# Side-chain chemistry of a minibinder interface with a maturase-domain protein

The site on this bacterial group II intron maturase-specific domain-containing protein posed a mixed chemical problem. Its helices displayed aromatic and aliphatic side chains close to lysines and arginines, so a binder had to cover a water-repelling surface while accommodating positive charge.

Target sequence: MNIWRNTKVEISEISKLFNAKLRGWIVYYGKYSKRSLRNTLLLIDRKLVKWLGKKHKIGYRKAVAKLKTIRQANPELFYHWKVGYS

Starting minibinder, 94 residues: SSEEEIEITEEEVEEYEELVRNWEIFLEDLQKMSPKGPFKKKFEKAFKMLEKIERLLERFRENGDSEERFDEIVDKLAELLMLLIDLFAAVRKQ

A model of the two together, with the target as the first chain:
């Protein structure tokens, strides 16, 4: 199922559906390259920013700011946000 | 995005080229873990997307003049990543 097409749900529903897949993938993929993993985590955030832009009908810059606020308020909402802080 | 600065450097392009090479290795390893046919078309799609992105990155390196084209490449990378994550989850559940 393409969860990124459903903009009627809240971002916390996205995290519930995505985190288990994300955690499993990050744990496995980390053996290939740590630098490659960090770049990949940025792509995940880009996907989240684009989704927020669609959901709230706002431009990219406003969506980036919104995601930053969400992450600051709840840094554990998505699994990859913990990996990116090392 | 045209307002954003993302100064696109040769180093950034090289980082994405390295990422794509690592994703190819990951896909090859994952495909060996799933000899059954149910995922064949999804693997084919993923490898085709990789080839397309590699070609787009090569053309961008040669021409190097459009922020809009680089944003398109990054969007395709993000889309491929979602497919890789879904494929891994599906193969793991077998």
């Amino acid at each position: 199922m393409n969860i990124w097409r459903n903009t009627k749900v809240e971002i916390s529903e996205i995290s519930k559906l995505f985190n288990a897949k994300l955690r499993g993938w990050i744990v496995y993929y980390g053996k290939y390259s740590k630098r490659s993993l960090r770049n990949t985590l940025l792509l995940i955030d880009r996907k989240l920013v684009k989704w927020l832009g669609k959901k709230h009908k706002i431009g990219y810059r406003k969506a980036v700011a919104k995601l930053k606020t969400i992450r600051q308020a709840n840094p554990e909402l998505f699994y990859h946000w913990k990996v990116g802080y090392s | 995005s045209s307002e954003e600065e993302i100064e696109i450097t040769e180093e950034e392009v090289e980082e994405y080229e390295e990422l794509v090479r690592n994703w190819e290795i990951f896909l090859e390893d994952l495909q060996k873990m799933s000899p059954k046919g149910p995922f064949k078309k999804k693997f084919e799609k993923a490898f085709k997307m990789l080839e397309k992105i590699e070609r787009l990155l090569e053309r961008f390196r040669e021409n190097g003049d459009s922020e809009e084209r680089f944003d398109e490449i990054v969007d395709k990378l993000a889309e491929l990543l979602m497919l890789l994550i879904d494929l891994f989850a599906a193969v793991r559940k077998q």

All structures and binding effects were computed by a model rather than measured. The binder met the target mainly through helices 1 and 3. Each mutant was made from and compared with the best design so far, called the reference.

## Margins of the interface

The helix 3 mutations A78L and F88Q together ranked worse than the starting design. The larger L78 reached target L43, I44 and K47, whereas Q88 kept target Y28 but lost the phenylalanine's contacts with G24 and W25. Other contacts shifted too, and binder D75 lost its salt bridge to target R46. Either crowding at position 78 or poorer coverage at 88 could have been responsible.

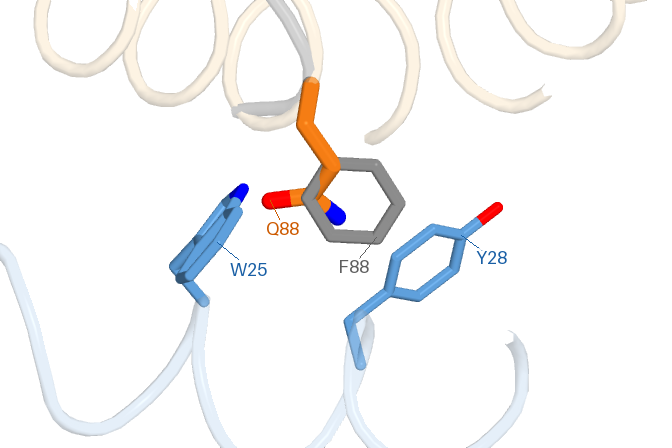
F88Q near target W25 and Y28, with the old binder laid onto the new pose, the old side chain gray, the new one orange and target residues blue. Here and below, any dashes link polar atoms that lie close in one sampled model; only those that persist from model to model count as bonds in the text.

E15R, in helix 1, left predicted affinity about the same. The glutamate had only grazed target N39, while the arginine lay against N39 and L42. Target R46 gained a salt bridge to binder E12 but lost those to binder D71 and D75, so gains and losses may have cancelled.

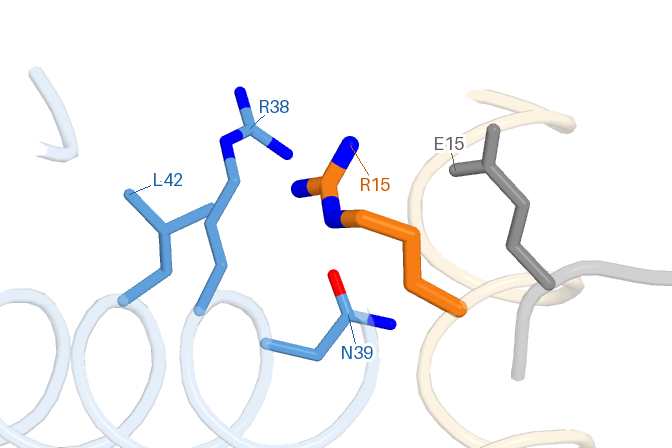
E15R with target R38, N39 and L42.

The helix 1 mutant I25M ranked level with the reference. Both side chains rested on target Y32, suggesting that a branched or a flexible nonpolar group could serve that ring equally.

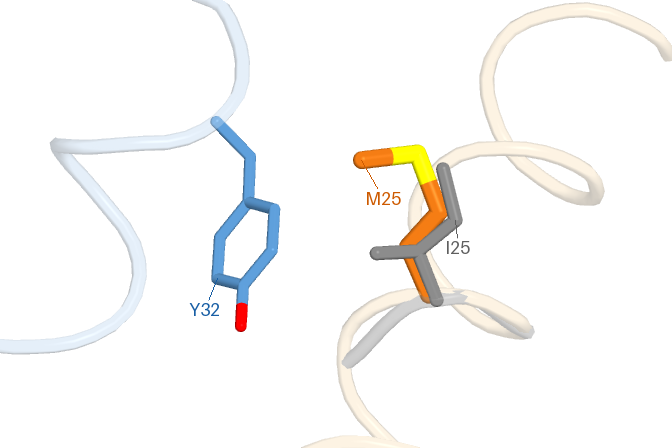
I25M beside target Y32.

D75Y, in helix 3, was computed to be roughly neutral. The aspartate's salt bridges to target R46 and K50 gave way to tyrosine packing against K50. An aromatic ring can lie along the hydrocarbon part of a lysine, which may have compensated for the lost charge pairing.

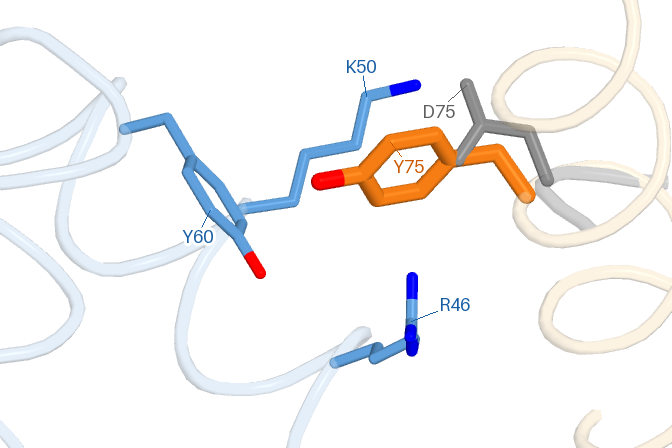
D75Y with target R46, K50 and Y60.

## The hydrophobic center and its surroundings

Combining W23V in helix 1 with I85N in helix 3 was predicted to diminish binding greatly. Binder W23 had contacted target Y29 and L43, and binder I85 had sat against target F18, K21 and W25. The mutant could not be placed reliably on the target, so its contacts were unknown. Loss of nonpolar surface on both helices was a plausible cause, but neither mutation could be blamed individually.

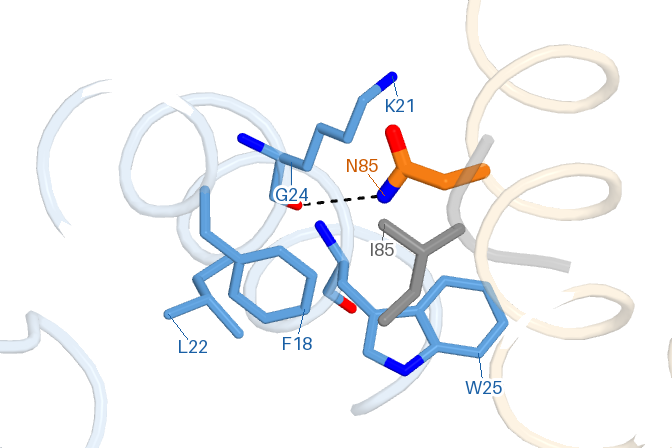
I85N with target F18, K21, L22, G24 and W25.

L81K, in helix 3, ranked far worse. The leucine had fitted among target W25, T40 and I44, and the lysine kept W25 and T40 but lost I44. This largely nonpolar patch probably suited a compact hydrocarbon better than a charged amine that found no acidic partner.

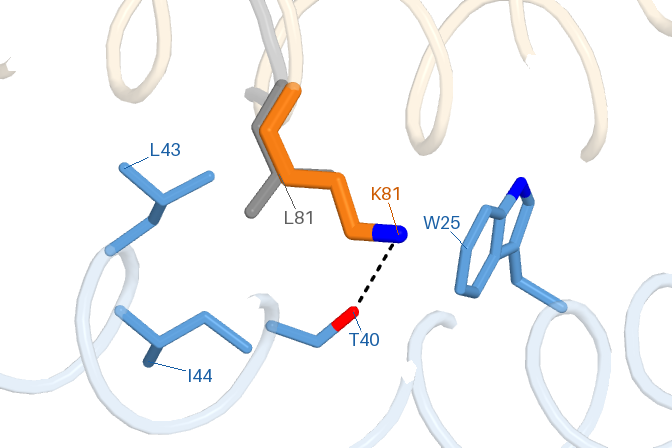
L81K among target W25, T40, L43 and I44.

Predicted binding was essentially unchanged by L87V, farther along helix 3. Neither residue made a persistent contact with the target, consistent with a position outside the binding face.

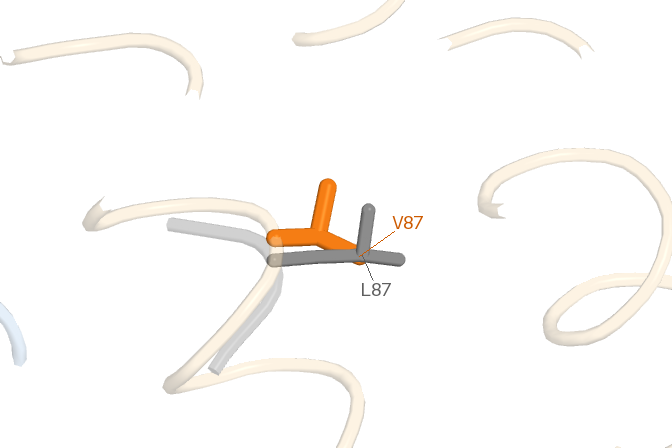
L87V, with no target residue close enough to be drawn.

The double mutant carrying W23Y in helix 1 and L81I in helix 3 ranked about the same as the reference. Binder Y23 kept target Y29, gave up L43 and formed a hydrogen bond to T40. Binder I81 kept target T40 and I44 and exchanged W25 for L43. Isoleucine preserved the size and nonpolar character of leucine, which may explain the tolerance, although opposing effects of the two mutations remained possible.

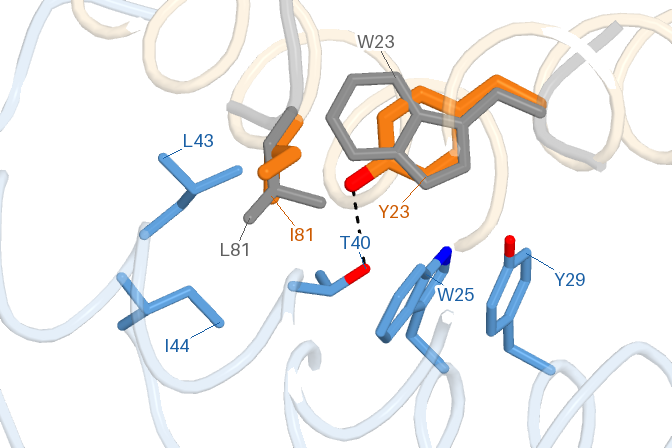
L81I and W23Y with target W25, Y29, T40, L43 and I44.

F88L, in helix 3, had little effect on predicted affinity. The leucine still touched target W25 and Y28, though no longer G24, and binder L84 also settled against W25. An aromatic ring therefore appeared dispensable at position 88.

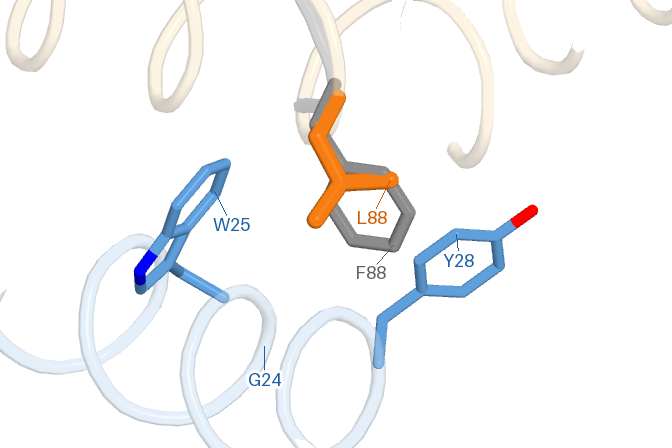
F88L near target G24, W25 and Y28.

## Along helix 3

V74T was computed to be neither favorable nor unfavorable. Threonine has nearly the shape of valine, and both lay against target R46. The added hydroxyl was presumably easy to accommodate beside this charged residue.

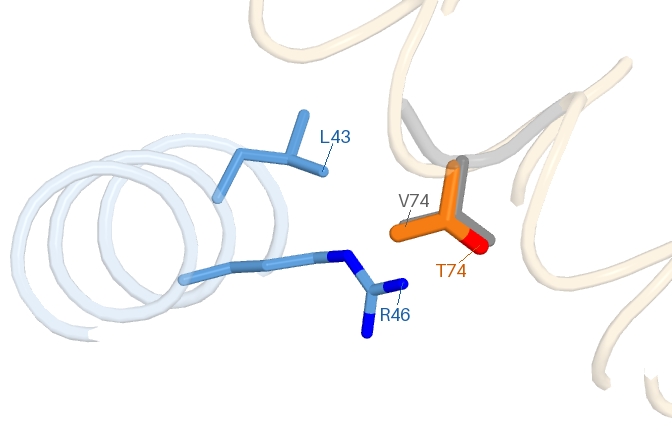
V74T with target L43 and R46.

Together, D71I and M82Q left the ranking much as it was. Binder I71 only brushed target R46, with which the aspartate had formed a salt bridge. Binder M82 had contacted target W4, F18 and K47; the glutamine lost F18, kept K47 and hydrogen-bonded to W4. The backbone of binder A78 also gained a hydrogen bond to target K47, so new polar contacts may have offset the losses.

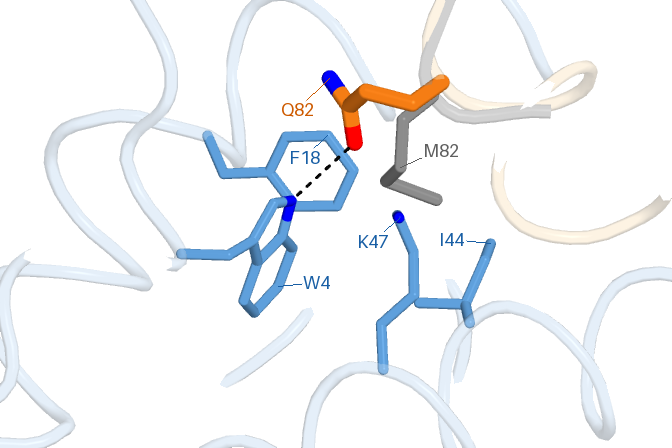
M82Q with target W4, F18, I44 and K47.

D71L combined with F88H was predicted to boost binding, and this mutant replaced the starting design as the reference. Position 71 lost its salt bridge and retained only marginal contact with target R46, while binder H88 met target G24, W25 and Y28 just as phenylalanine had. Histidine offered a smaller, more polar ring, but the contacts did not explain the gain, and neither mutation was tested alone.

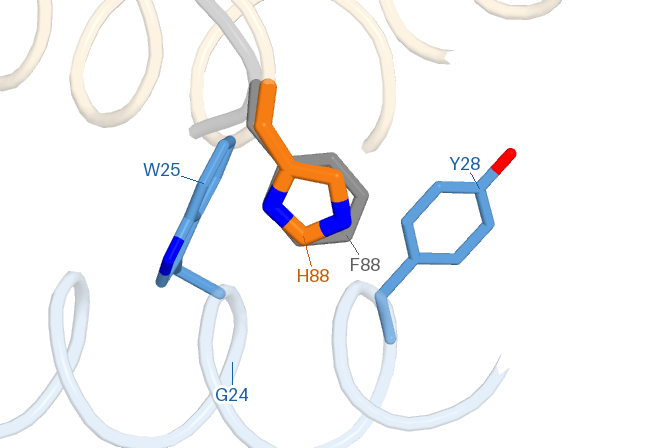
F88H against target G24, W25 and Y28.

With L84G, predicted affinity was lower than that of the new reference. Leucine and glycine both made only glancing contact with target W25, so direct contacts gave no explanation. Glycine favors helices much less than leucine does and may have loosened the segment carrying binder L81, I85 and H88.

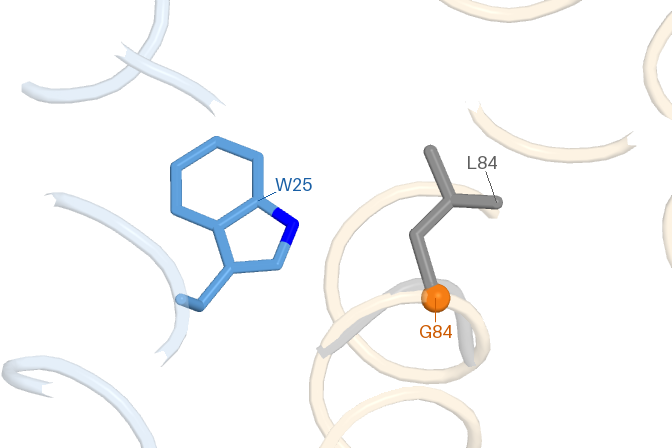
L84G near target W25.

## Helix 1 and a binder loop

L19M, in helix 1, ranked better and was carried forward with D71L and F88H as the reference. The leucine had rested on target S36, whereas the methionine reached T40 and L43. Target Y29 also gained packing from binder N22 and a hydrogen bond from binder W23. The longer, unbranched side chain may have helped seat helix 1 against the hydrophobic center.

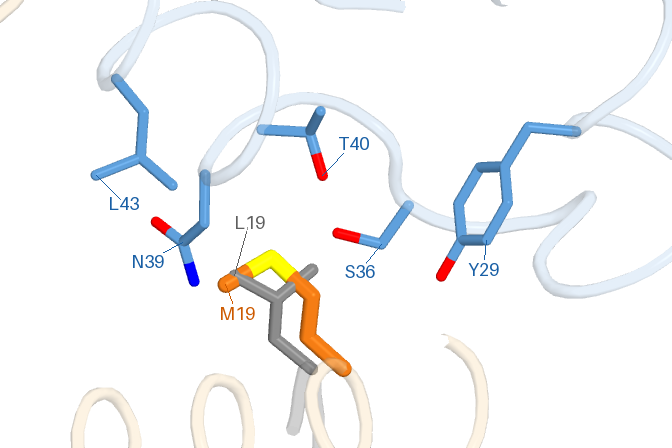
L19M with target Y29, S36, N39, T40 and L43.

The loop mutation F39L made no appreciable difference to predicted binding. This binder position had no lasting contact with the target before or after, which probably accounted for its indifference to a smaller nonpolar residue.

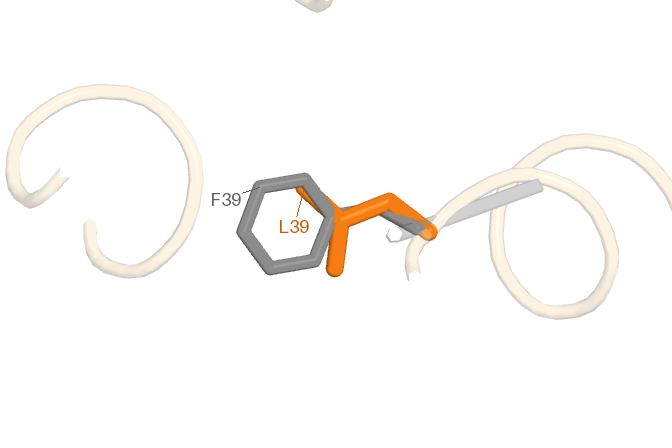
F39L, with no target residue near enough to appear.

W23Y, now made alone in helix 1, was computed to be unfavorable. The tyrosine stayed against target Y29 and hydrogen-bonded to T40, but lost the tryptophan's hydrogen bond to Y29 and its contact with L43. Binder M82 also parted from target I44. The earlier neutral mutant containing W23Y had included L81I, and its reference had lacked the hydrogen bond to target Y29. Either difference might explain why the outcomes diverged.

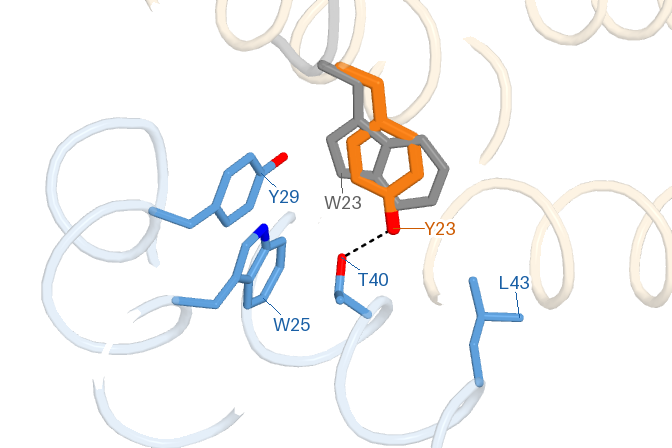
W23Y with target W25, Y29, T40 and L43.

## Charged and nonpolar contacts of helix 3

Predicted affinity was much lower for D75V. The valine lost the salt bridges to target R46 and K50 and scarcely reached K50. Binder V74 gained contact with target R46, while binder W23 lost its hydrogen bond to target Y29. Since D75Y had been tolerated, charge loss alone seemed an incomplete explanation. Valine may have been too short to pack as tyrosine had, or D75 may have mattered more once D71L had removed the neighboring acid.

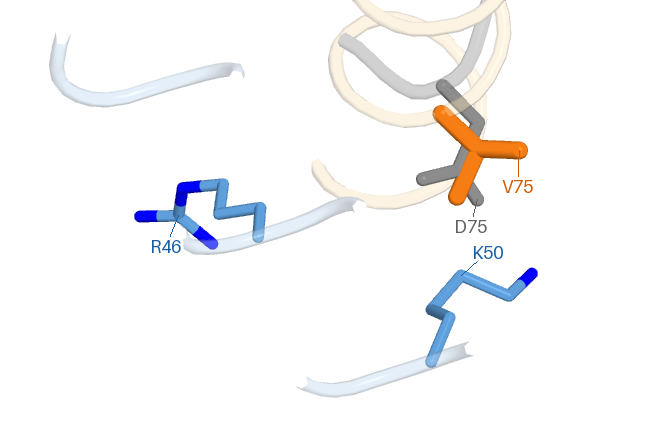
D75V near target R46 and K50.

L81Y was computed to be strongly unfavorable. The tyrosine retained target W25, T40 and I44 but lost L43, which the leucine touched in this reference. In helix 1, binder M19 picked up target S36, and target Y29 lost its packing with binder N22 and its hydrogen bond with binder W23. The bulky ring probably fitted poorly enough to disturb the adjacent helix.

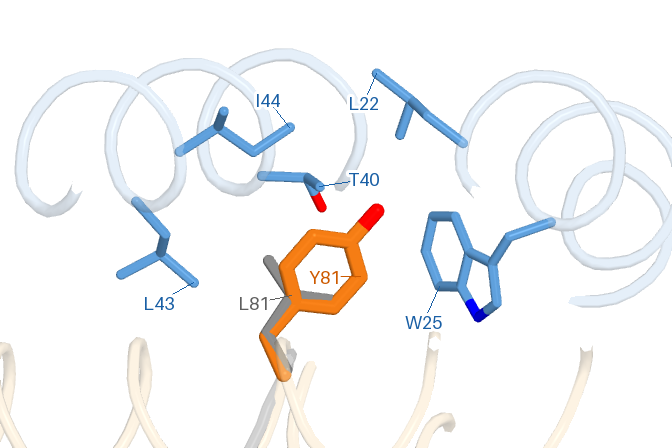
L81Y among target L22, W25, T40, L43 and I44.

## The interface as a whole

The best design carried L19M, D71L and F88H. It ranked better than the starting design, and its interface was predicted with confidence.

Final sequence: SSEEEIEITEEEVEEYEEMVRNWEIFLEDLQKMSPKGPFKKKFEKAFKMLEKIERLLERFRENGDSEERFLEIVDKLAELLMLLIDLHAAVRKQ

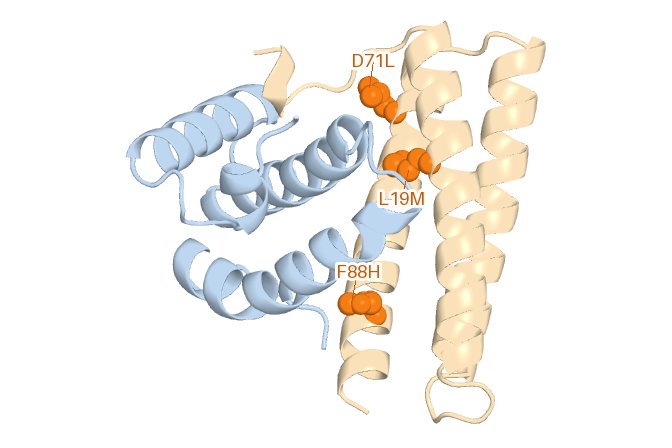
The final complex, with the target pale blue, the binder pale orange and the side chains changed by L19M, D71L and F88H as orange spheres.

The predictions favored a nonpolar face on helix 3, centered on a medium-sized aliphatic residue at binder position 81. Leucine there met target W25, T40, L43 and I44, and isoleucine was tolerated alongside W23Y. Binder M82 and I85 extended this face toward target F18. At position 88, phenylalanine, leucine and histidine all maintained contact with target W25 and Y28, although the gain with histidine was established only together with D71L.

On helix 1, the predictions favored methionine at position 19, reaching target T40 and L43, and with it tryptophan at 23, which both packed against and hydrogen-bonded to target Y29. Binder F26 covered the target's aromatic cluster but was never varied. At the basic margin, binder D75 paired with target R46 and K50, and the untested binder D86 paired with target K21. The substitutions tried at binder positions 15, 25, 39, 74 and 87 made little difference.

The predictions argued against lysine or tyrosine at binder position 81, valine at 75 and glycine at 84, as well as the pairs W23V with I85N and A78L with F88Q. Overall, they favored closely fitted nonpolar side chains on intact helices, with an acidic group retained opposite target R46 and K50.